# Editing a minibinder against a (2Fe-2S)-binding protein

The target is a (2Fe-2S)-binding protein from Amorphus, or possibly one domain of it: MSQIRPLSFRLNGVDTSVTVEPRRTVAEMLRSDLRLSGTTVGCEQGSCGSCTVIVDGEPVRACTLFAVQLEGRELRTIEGLARDGSIQALQEAFVEEDAVQCGFCTSGFLVLAAAALESDPFIEDEAIDALVSANLCRCTGYGPIRRAVRKAAKTTRRAT

The starting design is a minibinder of 63 residues: PFYKYFQVSISMLDVAKDAIDIMFEARDNGDDEKIEKLMKKLIKKYGPEKAKEALEFAKLIFQ

The two are predicted to dock like this:
Amino acid sequence: MSQIRPLSFRLNGVDTSVTVEPRRTVAEMLRSDLRLSGTTVGCEQGSCGSCTVIVDGEPVRACTLFAVQLEGRELRTIEGLARDGSIQALQEAFVEEDAVQCGFCTSGFLVLAAAALESDPFIEDEAIDALVSANLCRCTGYGPIRRAVRKAAKTTRRAT
Amino acid sequence: PFYKYFQVSISMLDVAKDAIDIMFEARDNGDDEKIEKLMKKLIKKYGPEKAKEALEFAKLIFQ
């Protein structure tokens, strides 16, 4: 049996300390310990990206990343991205292109796309299409999601 | 670039959780007899191949 231990990291721009068991995943920590339920875990087959978060600017899957790996790092979640307005263009484009059906996988796509657009504002359509294909969606077809991310990329470039 | 963020497959998640607990026990306490007992339990529960893979993963995230 493992013992809980302190963990210090930056969460959505705020220095945060929690106590966790070493076996705790980031998704478990977010949902159970921090009550941030926007990071969903719904893969029946272990391959979906619904649990995507951003660690030090890199998109990672929170359901197979352990919380202790976050020590001294920065974690950004869908809640933080939505609050600071950084995904407004993406959210608007998802609605406009009918890229939101049941909504279960949407947070993962938004976080993934946000990370990509932040790292490369001039990302090409082909790279966007490949990025979107990395996540599994059971409800929404990839066509609307690709169109939404492409539209948001253009909007983001014009605003910068 | 991502070895600090190495992730296991979902099918390996349970054995990885147990392996992580063992690695923290080893780092925190260094009780070789207890560690050996925990490793034997891991092997008995999951089999030697999964246990080996999970322990290698756990070692990697600590370097």
């Amino acid at each position: 049996m493992s013992q809980i231990r302190p963990l210090s990291f930056r969460l959505n721009g705020v220095d945060t300390s929690v106590t966790v068991e070493p076996r705790r995943t980031v998704a478990e920590m977010l949902r159970s310990d921090l009550r941030l339920s926007g990071t969903t875990v719904g893969c029946e087959q272990g391959s979906c990206g619904s649990c995507t978060v951003i660690v030090d600017g890199e998109p990672v899957r929170a359901c197979t990343l352990f919380a202790v790996q976050l020590e001294g790092r920065e974690l950004r979640t869908i809640e933080g991205l939505a609050r600071d307005g950084s995904i407004q263009a993406l959210q608007e484009a998802f609605v406009e292109e009918d890229a939101v059906q049941c909504g279960f996988c949407t947070s993962g796509f938004l976080v993934l796309a946000a990370a990509a657009l932040e790292s490369d504002p001039f990302i090409e359509d082909e790279a966007i299409d490949a990025l979107v294909s990395a996540n599994l969606c059971r409800c929404t077809g990839y066509g609307p999601i690709r169109r939404a991310v492409r539209k948001a990329a253009k909007t983001t470039r014009r605003a910068t | 670039p991502f070895y600090k963020y190495f992730q296991v497959s979902i099918s390996m998640l349970d054995v990885a959780k147990d392996a992580i607990d063992i690695m923290f026990e080893a780092r925190d306490n260094g009780d070789d007899e207890k560690i050996e007992k925990l490793m034997k339990k891991l092997i008995k529960k999951y089999g030697p191949e999964k246990a080996k893979e999970a322990l290698e993963f756990a070692k990697l995230i600590f370097q």

The site on the target combines a nonpolar patch (Pro22, Leu65, Phe66 and Val68) with charged residues (Arg5, Arg23, Glu28 and Arg73) and the polar Thr64 and Gln69. The binder meets it with an N-terminal loop, its first helix and part of its third. All structures and outcomes described here come from computational prediction and assessment of the interface, and none is measured. Each mutant is made from the best design so far, called the current lead, and compared with it.

## Lys17→Ile + Ile20→Leu

This mutant is predicted to bind far worse than the starting design. In the first helix, Lys17 lies against the target's Arg23 and Phe66 and forms a salt bridge with its Glu28, while Ile20 rests on target Pro22 and Phe66. The mutant cannot be placed reliably, so its contacts are unknown. Isoleucine cannot form the salt bridge, a plausible cost, but the altered branching at position 20 may also matter. Neither edit is kept.

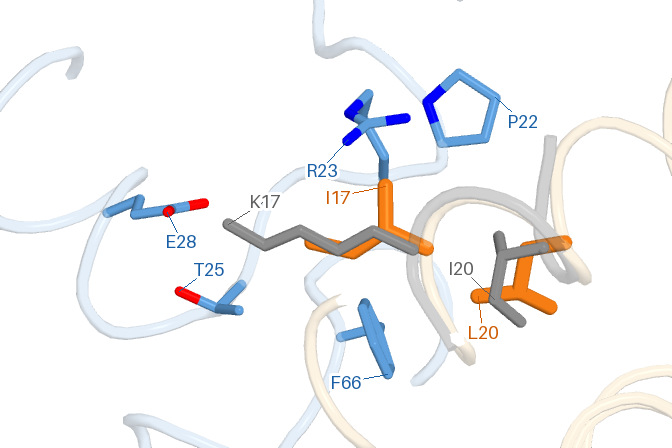
Lys17→Ile + Ile20→Leu laid onto the earlier pose, with old side chains gray, new ones orange and target residues, including Pro22, Glu28 and Phe66, blue. Each close-up shows one of several predicted models, with close polar atoms joined by dashes; only those that persist from model to model count as bonds in the text.

## Phe2→Pro + Tyr5→Leu + Ile10→Met

Taken together, these edits are expected to make binding much tighter. In the loop, Tyr5 touches target Val55 and Arg73 and hydrogen-bonds to Asp56; leucine gives up that bond but adds target Leu65. In the first helix, Ile10 meets target Gln45 and Gly46, and the longer, flexible methionine also reaches Cys63 and Thr64. Loop position 2 has no stable contact before or after. Fuller nonpolar packing probably helps, although no single edit can be credited. This mutant becomes the current lead.

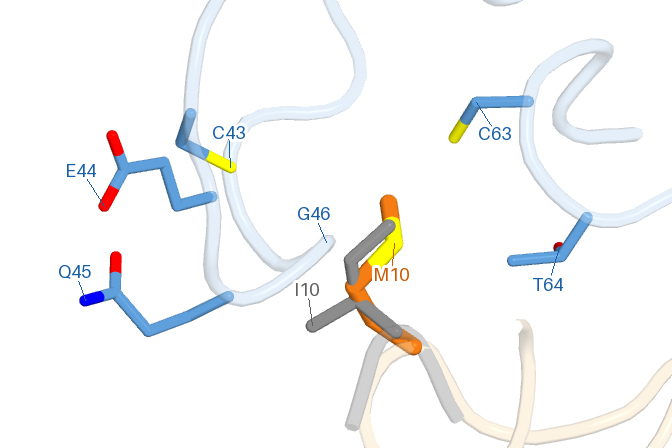
Ile10→Met beside target Gln45, Gly46, Cys63 and Thr64.

## Tyr3→Met + Val8→Ala + Phe24→Tyr

These edits are predicted to leave the binder less able to bind. In the loop, Tyr3 grazes target Arg73, and Val8 grazes target Thr64 and Phe66. Their replacements make backbone hydrogen bonds to Arg73 and Thr64, respectively, but binder Gln7 loses its bond to the Thr64 backbone. In the first helix, Tyr24 keeps phenylalanine's contacts with target Arg5, Pro22 and Val68, where its added hydroxyl may be poorly accommodated. The current lead stands.

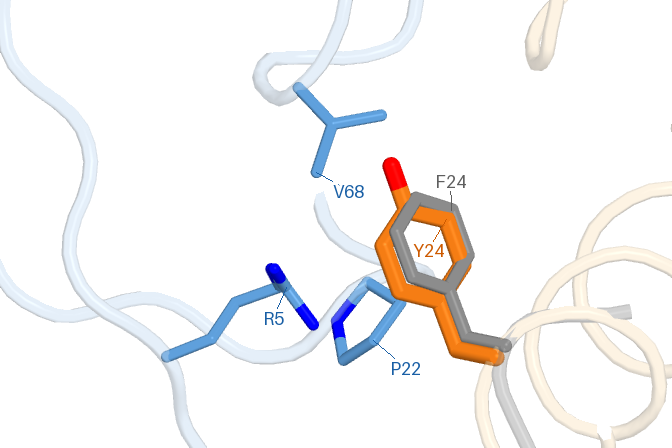
Phe24→Tyr with target Arg5, Pro22 and Val68.

## Val8→Ile + Arg27→Lys

In this mutant, predicted recognition of the target is better. Ile8 only brushes target Thr64 and loses valine's faint contact with Phe66. In the first helix, Arg27 has no stable partner, whereas Lys27 sits near the like charge of target Arg5. Neither change explains the gain. Elsewhere, binder Pro1 and Pro2 settle against target Arg73 and Glu71, perhaps outweighing the loss of Gln7's bond to the target's Thr64 backbone. Both edits are carried forward.

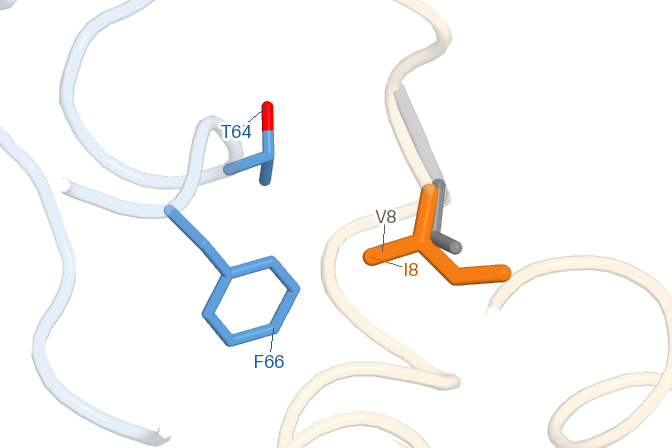
Val8→Ile near target Thr64 and Phe66.

## Tyr3→Trp + Lys17→Trp

Here the prediction is for far worse binding. In the current lead, Tyr3 lies against target Gln69 and Glu71 and bonds through its backbone to Arg73, while Lys17 pairs with target Glu28. No dependable arrangement emerges for the mutant. Tryptophan removes the charge at position 17 and may be too bulky at either position. Both edits are discarded.

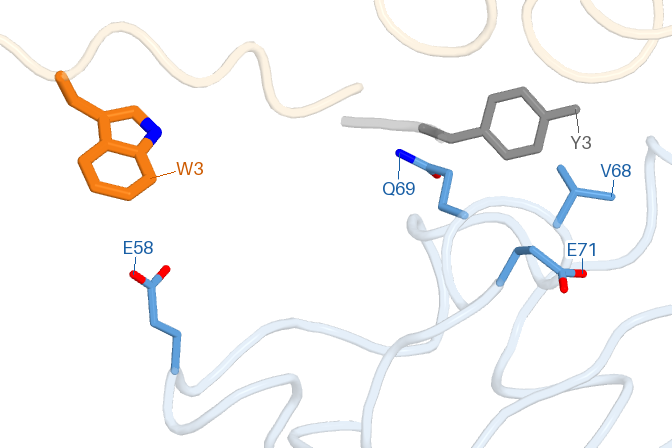
Tyr3→Trp laid onto the earlier pose, near target Val68, Gln69 and Glu71.

## Lys17→Arg + Ile20→Phe

As modelled, this mutant may well bind less tightly than the current lead. Arg17 retains lysine's packing and its salt bridge to target Glu28, and adds a hydrogen bond to the target's Arg23 backbone. Phe20 keeps target Pro22 and Phe66 and also reaches Val68. The added contacts do not account for the decline; possibly the larger side chains fit less comfortably around Phe66. The lead is unchanged.

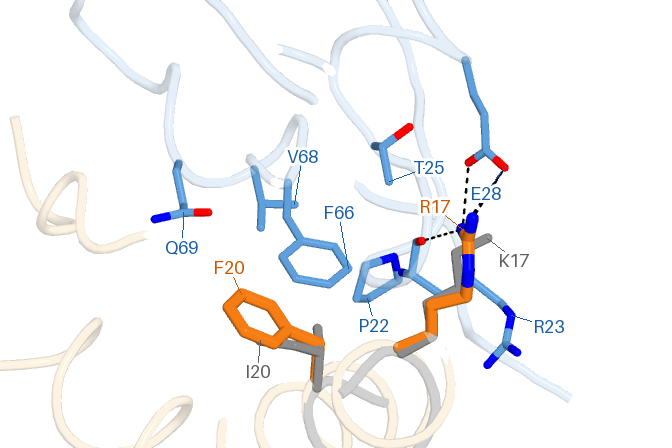
Lys17→Arg + Ile20→Phe among target Pro22, Arg23, Glu28, Phe66 and Val68.

## Pro1→Gly + Leu13→Trp + Asp21→Asn

This combination is expected to leave the binder much less able to bind. In the current lead, Pro1 touches target Arg73, while in the first helix Leu13 sits against target Thr25 and Phe66 and Asp21 forms a salt bridge with target Arg23. The mutant's placement is too uncertain to assign contacts. Crowding by tryptophan, loss of the negative charge and a looser terminus are all possible causes. None of the edits is kept.

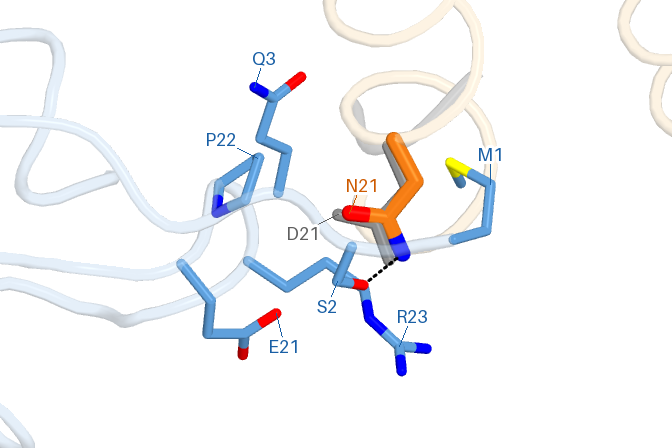
Asp21→Asn with target Ser2, Pro22 and Arg23.

## Lys4→Pro + Ile61→Val

Computed recognition of the target improves in this mutant. Both positions keep their relationship with target Gln69: a backbone hydrogen bond from loop position 4, and packing from position 61 in the third helix. Elsewhere, binder Gln7 regains its bond to the target's Thr64 backbone, and binder Phe62 meets target Val68. Pro2 shifts from target Glu71 to Arg73, taking over from Pro1. Proline may steady the loop, or the smaller valine may let the helix approach more closely. Both edits join the current lead.

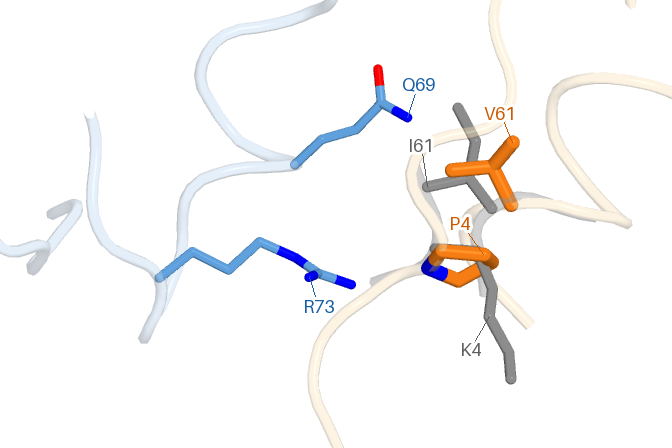
Lys4→Pro + Ile61→Val with target Gln69 and Arg73.

## Tyr3→Asp + Met10→His

The result for this mutant is a large fall in predicted binding. Asp3 keeps the backbone bond to target Arg73 but lacks tyrosine's packing against Gln69. His10 touches target Gln45, Gly46 and Thr64, giving up methionine's contact with Cys63. Binder Pro4 and Phe62 also lose target Gln69, and Pro2 leaves Arg73. The more polar replacements seem ill suited to these packing roles, and neither is retained.

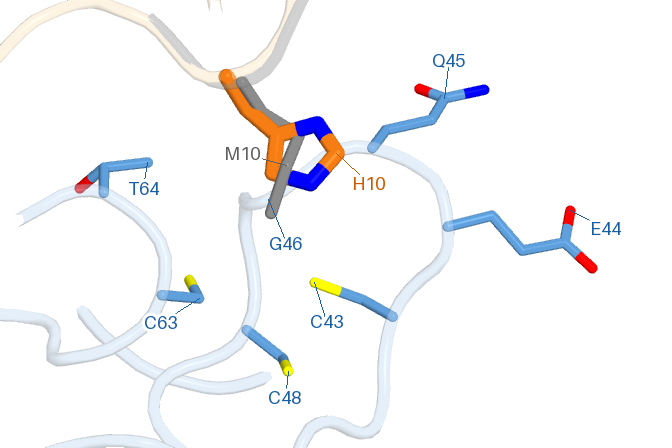
Met10→His among target Gln45, Gly46, Cys63 and Thr64.

## Met10→Leu + Lys17→Gly + Phe62→Met

Taken as a set, these edits are predicted to make binding far less tight. Leu10 keeps target Thr64 but not Cys63. Gly17, with no side chain, loses the salt bridge to target Glu28 and scarcely meets Arg23 and Phe66. In the third helix, Met62 loses phenylalanine's hold on target Val68 and Gln69. The loop also sheds contacts with target Gln69 and Thr64, although binder Leu13 gains target Thr25. The losses probably add up, and the current lead stays.

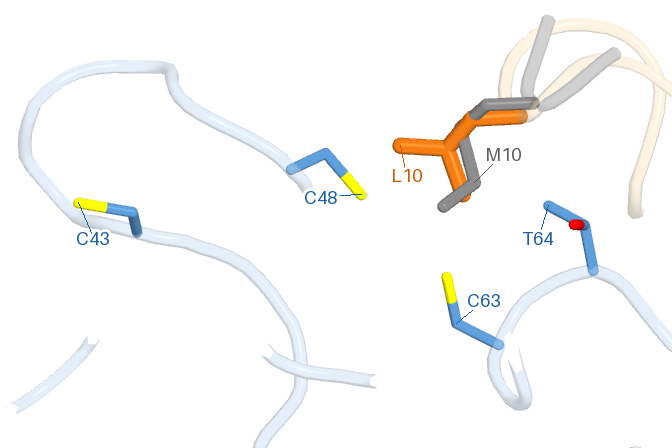
Met10→Leu near target Cys43, Cys48, Cys63 and Thr64.

## Phe6→Tyr + Lys34→Arg

This pair is computed to leave the binder less able to bind. Loop position 6 bonds to target Gln69 through its backbone with either ring. In the second helix, Lys34 has no stable partner and Arg34 only skims target Met1. The cost may be indirect, since binder Pro2 loses target Arg73, and Tyr3 and Pro4 lose target Gln69. The edits are dropped.

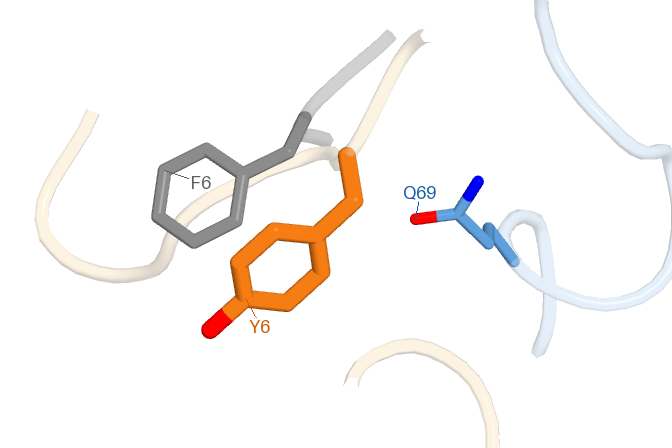
Phe6→Tyr beside target Gln69.

## Glu25→Asp + Lys34→Arg

In this mutant, predicted recognition is about the same. Both edits preserve charge, and neither position, in the first and second helices respectively, holds the target before or after. Binder Pro2 moves to target Glu71 as Pro1 takes its place on Arg73. The apparent tolerance of Arg34 suggests that Tyr6 is the costlier edit in the preceding mutant. The current lead is retained.

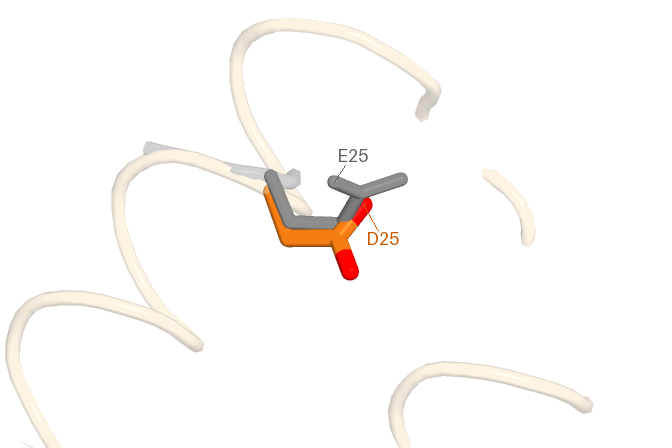
Glu25→Asp, with no target residue close enough to draw.

## Pro2→Trp + Leu13→Ser + Lys17→Glu

This mutant is expected to bind far worse. In the current lead, Pro2 rests on target Arg73, and Leu13 and Lys17 both cover target Phe66. The mutant has no trustworthy bound structure. Serine would offer Phe66 little nonpolar surface, and Glu17 would face target Glu28 with a like charge, so lost packing and repulsion are reasonable inferences. No edit is carried forward.

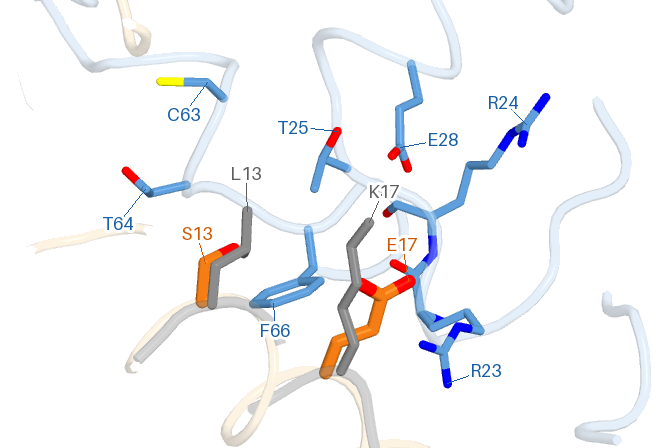
Leu13→Ser + Lys17→Glu laid onto the earlier pose, near target Arg23, Glu28 and Phe66.

## Leu5→Val + Phe24→Tyr

By prediction, this mutant may well bind far less tightly than the current lead. Val5 still touches target Leu65 and Arg73 but, being shorter than leucine, misses Val55. Tyr24 again preserves the contacts with target Arg5, Pro22 and Val68. Binder residues 2 to 4 lose contacts with target Arg73 and Gln69, which suggests that Leu5 helps anchor the loop, although Tyr24 may share responsibility. Both edits are set aside.

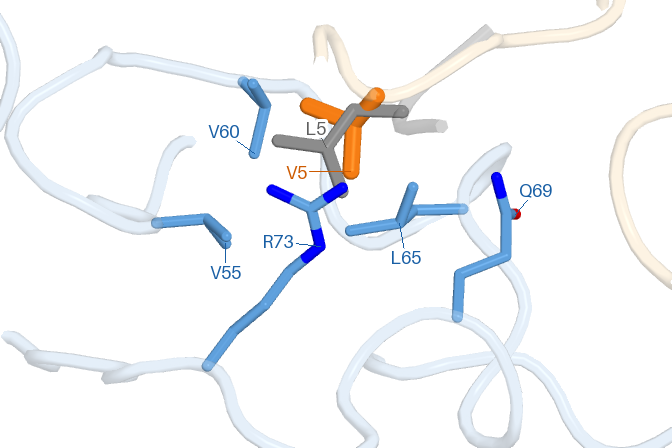
Leu5→Val among target Val55, Leu65 and Arg73.

## Pro2→Gln + Gln7→Ile

These edits are modelled as leaving the binder much less able to bind. Gln2 keeps proline's contact with target Arg73. In the loop, Gln7 hydrogen-bonds to the backbones of target Arg61 and Thr64 and to the Thr64 side chain, and lies against Thr64 and Leu65. Isoleucine has no side-chain amide and retains only the Thr64 packing, so the lost bonds are the likeliest cause. The lead stands.

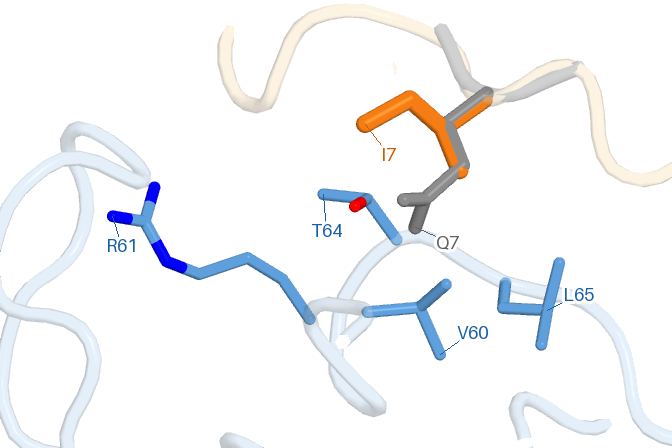
Gln7→Ile with target Val60, Arg61, Thr64 and Leu65.

## Phe24→Val + Asp28→Val

Predicted recognition is far poorer in this mutant. The Phe24 ring spans target Arg5, Pro22 and Val68, whereas valine reaches only Pro22. One helical turn along, Val28 loses aspartate's salt bridge to target Arg5 and merely brushes Met1. Both edits thus release Arg5, which probably contributes, and the loop loses contacts with target Gln69 and Thr64. Neither edit is kept.

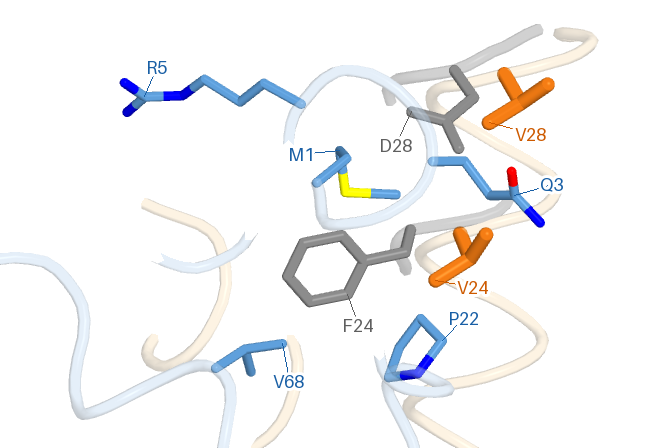
Phe24→Val + Asp28→Val near target Met1, Arg5, Pro22 and Val68.

## Phe6→Trp + Phe62→Ile

The prediction for this mutant is weaker binding. Trp6 preserves the backbone bond to target Gln69, but Ile62 loses phenylalanine's packing against target Val68 and Gln69. Binder Tyr3 and Pro4 also let go of Gln69. Shorter reach at position 62 or a loop disturbed by the larger ring could be responsible. The current lead is unchanged.

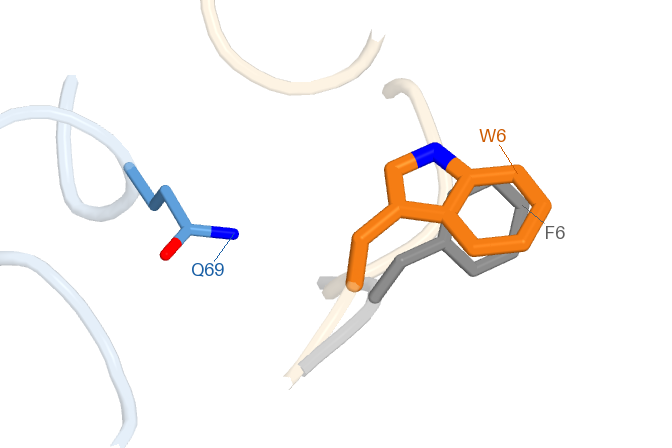
Phe6→Trp beside target Gln69.

## The final design

The best design overall carries Phe2→Pro + Lys4→Pro + Tyr5→Leu + Val8→Ile + Ile10→Met + Arg27→Lys + Ile61→Val. It is predicted to bind far better than the starting design, and its interface is modelled with confidence.

Its sequence is: PPYPLFQISMSMLDVAKDAIDIMFEAKDNGDDEKIEKLMKKLIKKYGPEKAKEALEFAKLVFQ

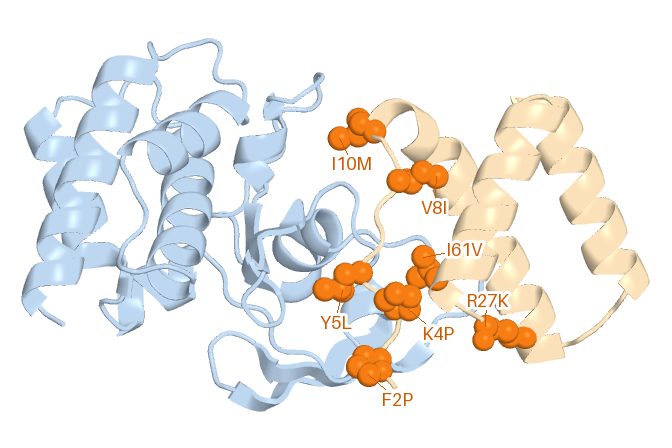
The final complex, with the target pale blue, the binder pale orange and side chains that differ from the start as orange spheres.

## What the target wants from a binder

Because the edits come in groups, preferences at single positions are inferences. In and just beyond the binder's loop, the predictions favor leucine at 5 against target Val55 and Leu65, glutamine at 7 bonding to target Arg61 and Thr64, and a long, flexible methionine at 10 reaching target Cys63. Prolines at 2 and 4 suit a loop whose backbone bonds to target Gln69 and Arg73.

Along the helices, the predictions favor medium-sized nonpolar residues at 13 and 20 around target Phe66, and phenylalanines at 24 and 62 against target Val68. Complementary charges border this packing: binder Lys17 pairs with target Glu28, binder Asp18 and Asp21 with target Arg23, and binder Asp28 with target Arg5.

The predictions disfavor removing or reversing the charges at 17, 21 and 28, shortening side chains that span several target residues, and enlarging those at 6, 13, 17, 20 and 24. Extra contacts alone do not ensure better predicted binding.